Redesigning a minibinder against a nuclear transport factor 2 family protein

The target is a nuclear transport factor 2 family protein from Enterobacteriaceae.

Target sequence: MEGALAGVVERYLTMWAGGNSGVVPGLYHPAATLYAPGHCICTGEQDIGAQLSGYRASFADSETQLHHLIVRKDPHEPIRLSLRWSLLTWHDGYGKFGAPTRKPISITGISQLELRDGLIFREYLGIDELAIWSQIVN

Starting binder sequence: SEEERRLRELKMRLLREILDEVDEEEPDEYEIIIDPIDLDPATKPGPLKITKTVKDIELPDPRVRIYTLTIENA

Here is the predicted structure of the unmutated complex.
Amino acid sequence: MEGALAGVVERYLTMWAGGNSGVVPGLYHPAATLYAPGHCICTGEQDIGAQLSGYRASFADSETQLHHLIVRKDPHEPIRLSLRWSLLTWHDGYGKFGAPTRKPISITGISQLELRDGLIFREYLGIDELAIWSQIVN
Amino acid sequence: SEEERRLRELKMRLLREILDEVDEEEPDEYEIIIDPIDLDPATKPGPLKITKTVKDIELPDPRVRIYTLTIENA
């Protein structure tokens, strides 16, 4: 019996690792909401995929490192996750950060997830975009 | 390197095992800490292993269980 929790975490980390643009099948609830940097609110699997594709298209395929995960299980409440993760990658494509510069890029992400039916129903995403731009221009 | 790839794969397997266990456990708080490889460049390379430790913190509800995955020389 494969646990839904492991599946969601693995797919979430894989989504950031690369090779995956647009919608990530079986990760987001159809009614999910993503709160992304810049007060961006995206709803539904398609809009969320498009938003996340902007980050993913900018960077080369890499490996996502998970540093810290907190899982909170309360009776009668959705499971909540808090993740700190990172990528060591390259500015290798056209996306949210302009024309590729081929510079090495270190990205740290903080994600809070709320699960429903084994899928992400709500996400608060924290990525320091100024730090990314600083690495590109310096 | 091939050794770094093998370690990443082992780390993900252990994480999956931990999360499957957490998924089956009672309502509580679970914390998983994953230490990065921090090898001194002056240290001679050797076989690496991943160590899993578990610590329970007895607090008012909920309790906290902490899993730590540490990469170290064997």

All structures and binding outcomes here are computed predictions, and none has been measured in an experiment.

Would L15M+V22T tighten or loosen the binder's grip on the target? Loosen it, the prediction says. Both positions lie in the binder's first helix, where L15 rests against target L66 and V22 against target L5 and V71, with its backbone hydrogen bonding to target K73. M15 meets target V9 instead, while T22 holds no lasting contact, and binder D23 loses its hydrogen bonds to the target backbone. A polar threonine may suit that greasy spot poorly, but the two mutations cannot be judged separately. The starting design remains the running best.

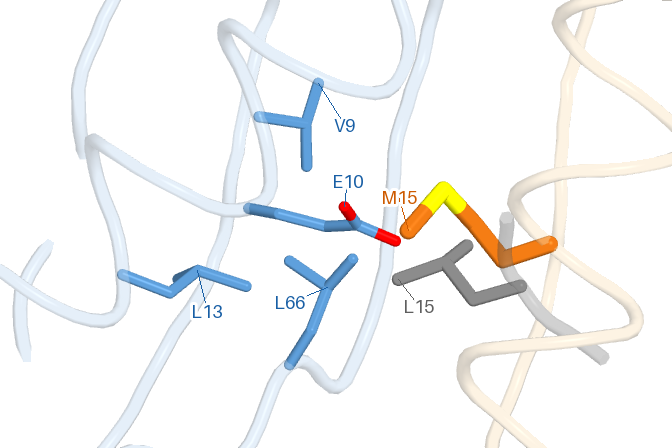
L15M near target V9, E10, L13 and L66, with the old side chain in gray, the new one in orange and target residues in blue. The close-ups each come from a single predicted structure, whose polar contacts are dashed; the text goes by what most predictions agree on, which may be fewer bonds.

Would you keep the L19Q design or drop it? Either way, as predicted binding hardly shifts. In the same helix, L19 sits against a hydrophobic patch made of target L5, A6, V9 and L69. Glutamine gives up that packing and hydrogen bonds to the backbone of target E2, while binder E4 and R5 pick up target E63. These new contacts may offset the loss. With no clear gain, leucine stays.

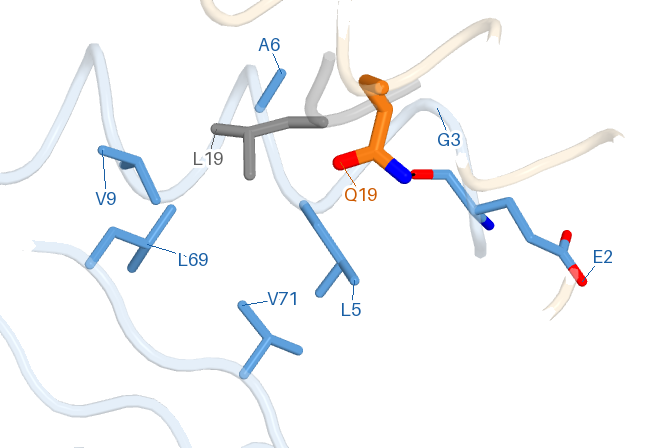
L19Q with target E2, G3, L5, A6, V9, L69 and V71.

Is predicted binding increased, decreased or unchanged by L19G+I32S? Decreased, by a wide margin, and the model cannot place the binder reliably. Binder I32 lies in the first strand, pairing its backbone with target L69 and packing against that side chain. This design therefore strips hydrophobic bulk from helix and strand together, and glycine also tends to destabilise helices. Either mutation could be responsible.

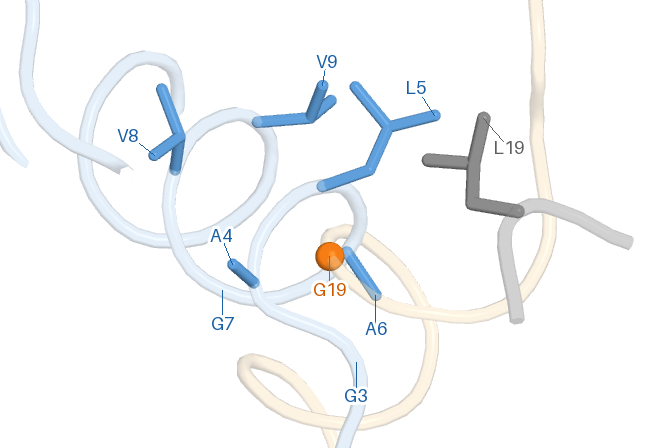
L19G overlaid on the earlier design's pose, beside target residues G3 through V9.

How would you characterise the impact of E25Q on the bound state? It is predicted to be essentially unaltered. Binder E25, in the loop after the helix, hydrogen bonds to target K73 through its backbone, and glutamine does the same. A backbone contact can survive the removal of a side chain's charge, which probably explains the indifference. The running best is unchanged.

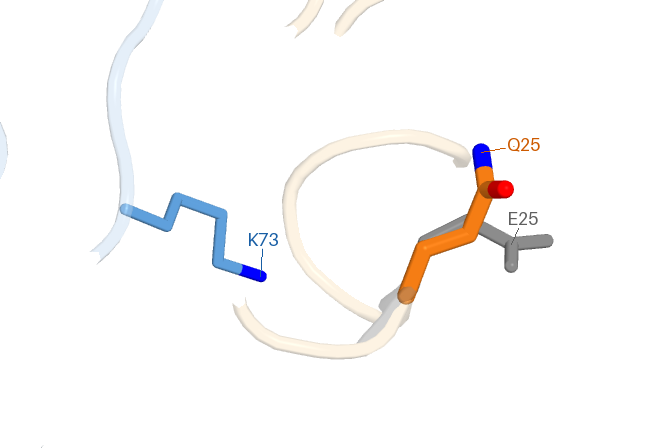
E25Q beside target K73.

Does L19S undermine what the running best already does well? Yes, predicted binding is plainly weaker. The leucine's packing on target L5, A6, V9 and L69 gives way to an uncertain pose. Polarity alone is an unlikely explanation, since glutamine was tolerated here. More plausibly, serine is too short either to cover the patch or to reach a substitute partner.

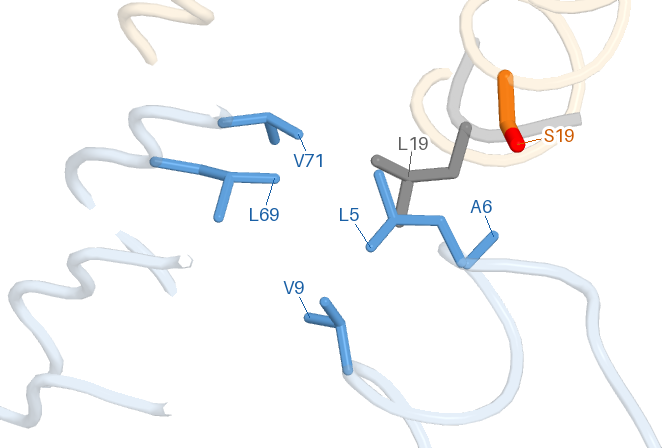
L19S with target L5, A6, V9, L69 and V71.

Would I32Q tighten or loosen the grip? Loosen it greatly, according to the model, which no longer settles on a dependable pose. Glutamine could in principle make the same backbone bonds to target L69, so the side chain is the likely cause. Isoleucine is branched, favors strands and offers a nonpolar surface to the target's leucine, whereas glutamine brings a flexible, polar amide.

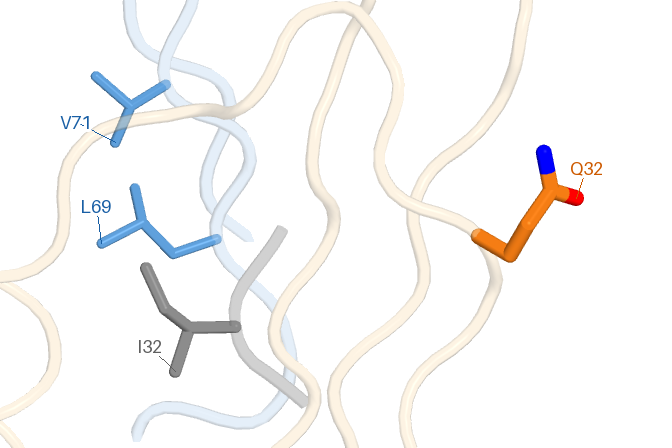
I32Q overlaid on the earlier design's pose, with target L69 and V71.

Would you keep D35Y or drop it? Keep it, because predicted binding clearly improves. D35, in the binder's first strand, has no stable partner, but tyrosine both packs against target H68 and hydrogen bonds to it, as an aromatic ring with a hydroxyl is well equipped to do. The strand pairing also slides: binder I32 now pairs with target V71, binder I34 with target L69, and binder E29 with target K73. Some helix packing is lost, apparently at an affordable cost. The D35Y design becomes the running best.

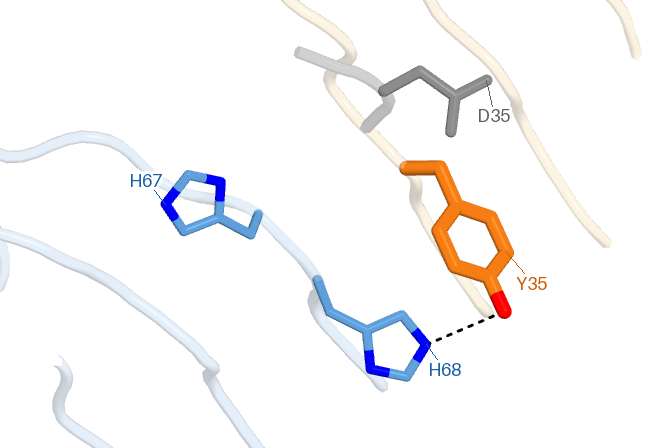
D35Y with target H67 and H68, the old binder overlaid on the new pose.

Does L19Y+I32L leave predicted binding increased, decreased or unchanged? Sharply decreased, with no trustworthy pose. Before the change, binder L19 covers the patch around target L5 and binder I32 pairs with target V71. Tyrosine may be too bulky for the patch, and leucine is less at home in a strand than isoleucine. Neither is tested alone, so both explanations remain guesses.

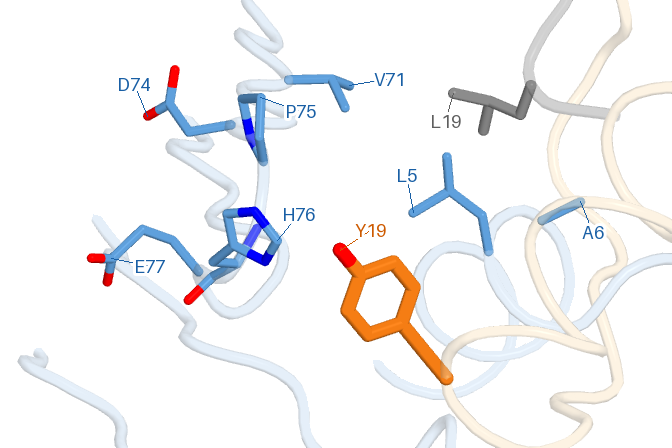
L19Y overlaid on the earlier design's pose, with target L5, A6, V71 and D74 through E77.

What does L19S+P62I do to the bound state? It is predicted to be strongly destabilised, and the binder's position becomes uncertain. Along with the helix leucine, this removes a proline in a later binder loop that leans on target R72. L19S was already harmful in the starting design, so it is a reasonable suspect, but the share due to P62I is unknown.

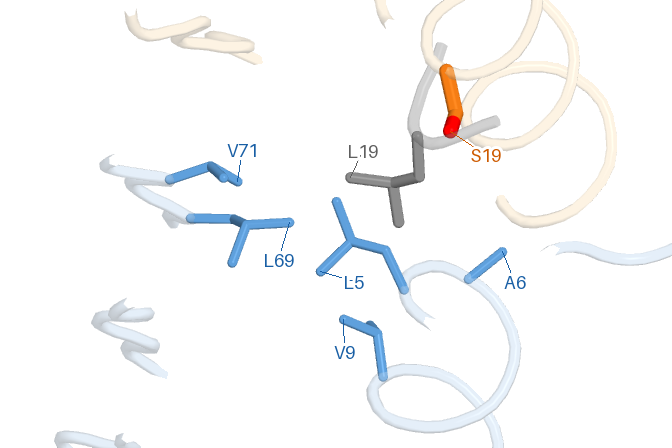
L19S overlaid on the earlier design's pose, with target L5, A6, V9, L69 and V71.

Does E3A+P36V undermine the running best? No, it builds on it, with a large predicted gain. Position 3, early in the binder's helix, makes no persistent contact as either residue. In the strand, P36 lies against target L66 and H67, whereas V36 packs on target I70 in a shifted pose. Proline lacks the backbone NH needed for regular strand pairing, so valine may let the strand pair further along, though a contribution from E3A cannot be excluded.

The pairing does move: binder I33, Y35, I37 and L39 now bond backbone to backbone with target K73, V71, L69 and H67, respectively. Binder I32 rests on target R72 and D74, and binder M12 reaches target L13. This design, carrying D35Y+E3A+P36V, is the new running best.

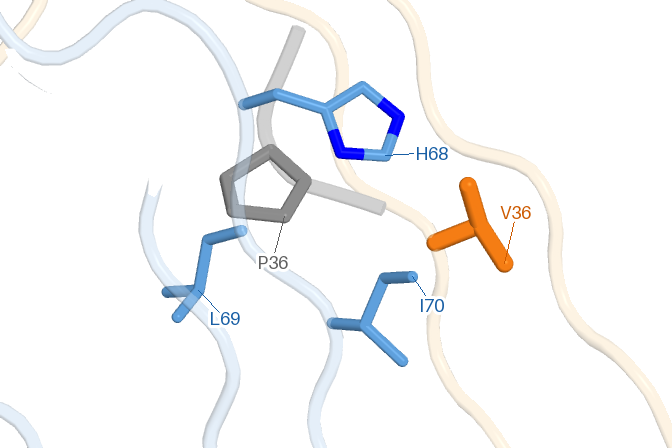
P36V with target H68, L69 and I70, the old binder overlaid on the new pose.

Would E31M tighten or loosen the grip? Neither, likely, as the prediction is about level. Binder E31, at the start of the strand, only grazes target K73, D74 and P75, and methionine similarly brushes K73 and P75. Such a marginal position seems to offer a hydrophobic side chain little to bury. The mutation is not carried forward.

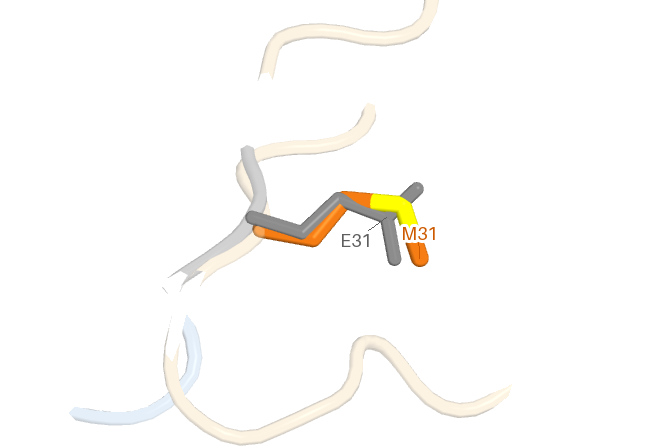
E31M, with no target residue near enough to be drawn.

Is D28M+D40Q a design to keep or to drop? Drop it, since predicted binding suffers badly. Binder loop position 28 skims target P75 before and after. D40, in the loop following the strand, packs on and hydrogen bonds to target H67 and forms a salt bridge with target R84, while neutral Q40 keeps none of this. Binder M12 and V36 also lose their packing. The missing carboxylate is the natural suspect, although D40Q is not isolated.

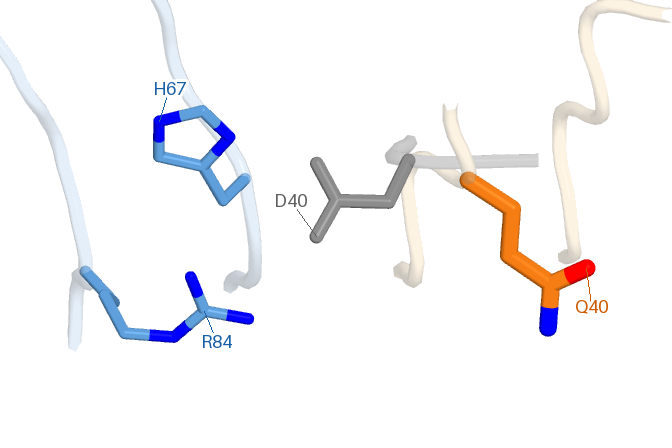
D40Q with target H67 and R84.

Is predicted binding increased, decreased or unchanged with D38E? Greatly decreased. D38, near the end of the binder's strand, sits against target H68, but glutamate makes only glancing contact with target H67 and H68. Binder V36 comes away from target I70, binder L39 from target H67, and binder M12 from target L13. The charge is preserved, so the extra length probably spoils a close fit.

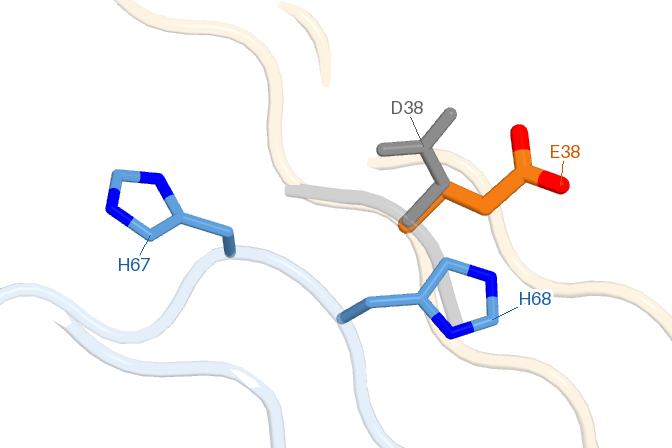
D38E with target H67 and H68.

How would you describe the effect of P27L on the bound state? Heavily destabilised, in the model. P27, in the loop joining the binder's helix and strand, nestles against target K73 and P75. Leucine goes to target V71 and I79 instead and the pose shifts, breaking binder R8's salt bridge with target E63 and binder D20's hydrogen bond to target G3. Proline's rigidity may hold helix and strand in the right arrangement, something the new hydrophobic contacts do not seem to replace.

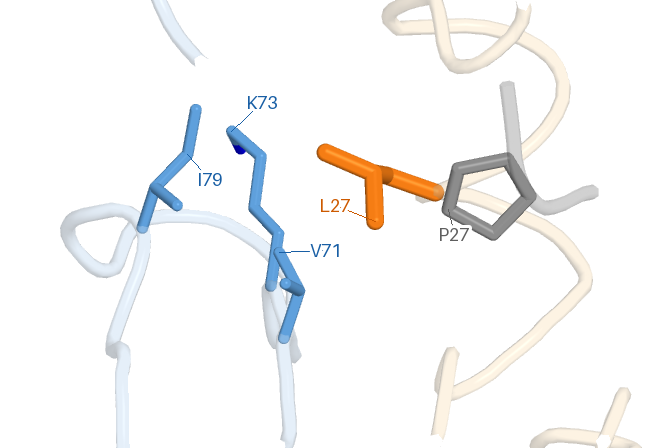
P27L with target V71, K73 and I79, the old binder overlaid on the new pose.

Does V36R undermine what the running best does well? Yes, the predicted loss is large. Valine packs on target I70, but arginine finds no lasting partner. The pose moves, and binder I32 and M12 lose their packing too. A long, charged side chain is probably a poor match for the target's isoleucine, and the result suggests that this position needs more than the removal of proline.

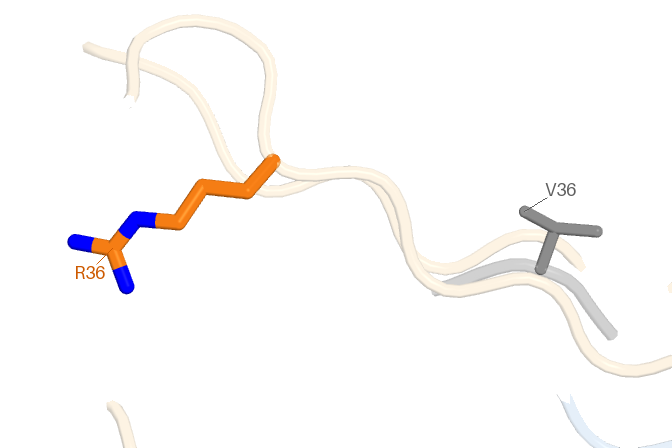
V36R with the old binder overlaid on the new pose and no target residue near enough to be drawn.

Would R5H+P27L tighten or loosen the grip? It is expected to loosen it considerably. In the binder's helix, R5 has no steady partner, and histidine gains a hydrogen bond to target E63. Binder L27 again trades target K73 and P75 for V71 and I79, and the binder adopts a different pose. P27L alone was very damaging, and R5H evidently does not rescue it.

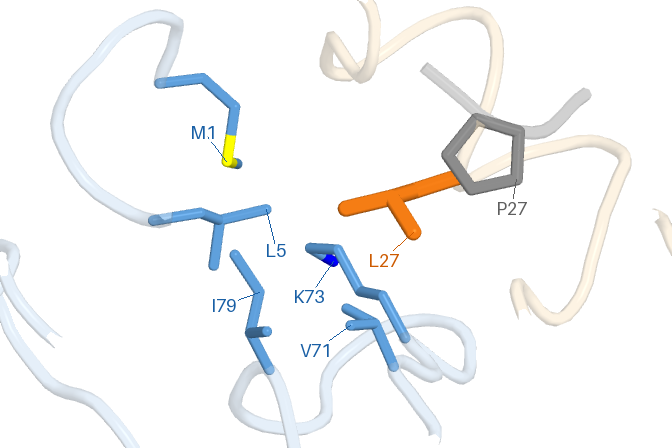
P27L with target M1, L5, V71, K73 and I79, the old binder overlaid on the new pose.

Would you keep R8N+E29L or drop it? Drop it, for predicted binding falls steeply. Helix residue R8 packs on target E63 and forms a salt bridge with it, which the shorter, neutral asparagine replaces with a hydrogen bond. In the binder's loop, E29 hardly meets target P75 and H76, while leucine settles on target R72 and D74, the spot that binder I32 loses as the pose shifts. The lost charge pair, the competing leucine or both could be to blame.

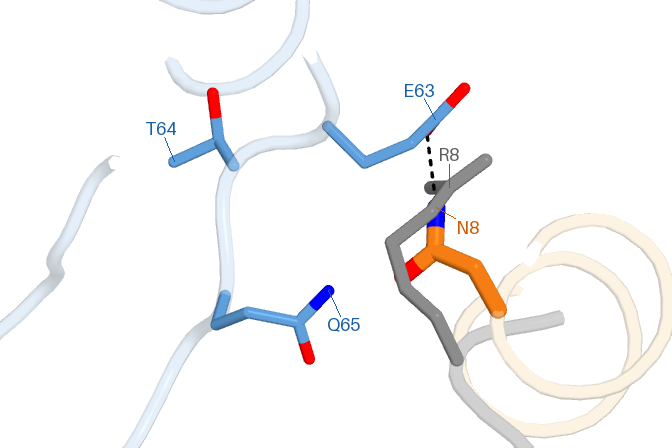
R8N with target E63, T64 and Q65.

Does D38L leave predicted binding increased, decreased or unchanged? Decreased, and by a lot. Leucine loses the aspartate's packing on target H68 and merely brushes target H67, while binder M12 again leaves target L13. Glutamate kept the charge and leucine roughly keeps the shape, yet both fare poorly, suggesting that this spot wants a side chain that is both short and polar.

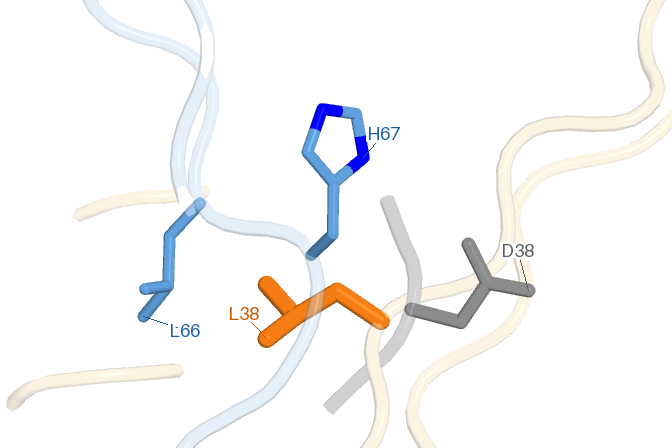
D38L with target L66 and H67, the old binder overlaid on the new pose.

The best design overall is the starting binder with E3A+D35Y+P36V. Its modelled interface is confident, and its predicted binding is far better than at the start.

Final binder sequence: SEAERRLRELKMRLLREILDEVDEEEPDEYEIIIYVIDLDPATKPGPLKITKTVKDIELPDPRVRIYTLTIENA

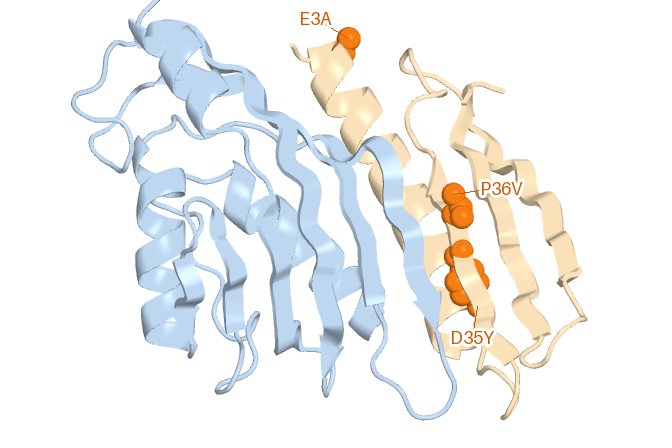
The whole final complex, with the target in pale blue, the binder in pale orange and side chains that differ from the start as orange spheres.

The predictions favor a binder that pairs a strand with the target's H67 to K73 stretch and lays a helix over the patch around target L5. In the strand, binder I33, Y35, I37 and L39 supply the backbone pairing, with Y35 finally packing on target V71 and K73. They favor isoleucine at binder position 32, a compact hydrophobic residue at 36 facing target I70, and aspartate at 38 against target H68. On either side, rigid binder P27 seems to set the loop, and binder D40 offers an acid to target H67 and R84.

In the helix, the favored design keeps L19 on the hydrophobic patch, although glutamine was tolerated early on. Binder M12 and V22 add packing, D20 and D23 hydrogen bond to the target backbone, and R8 and R16 meet target E63 and E10. Binder positions 25 and 31 look forgiving. The predictions argue against very small residues at 19, glutamine at 32, arginine and probably proline at 36, glutamate or leucine at 38, and leucine at 27. They also suggest, less firmly, preserving the charges at 8 and 40.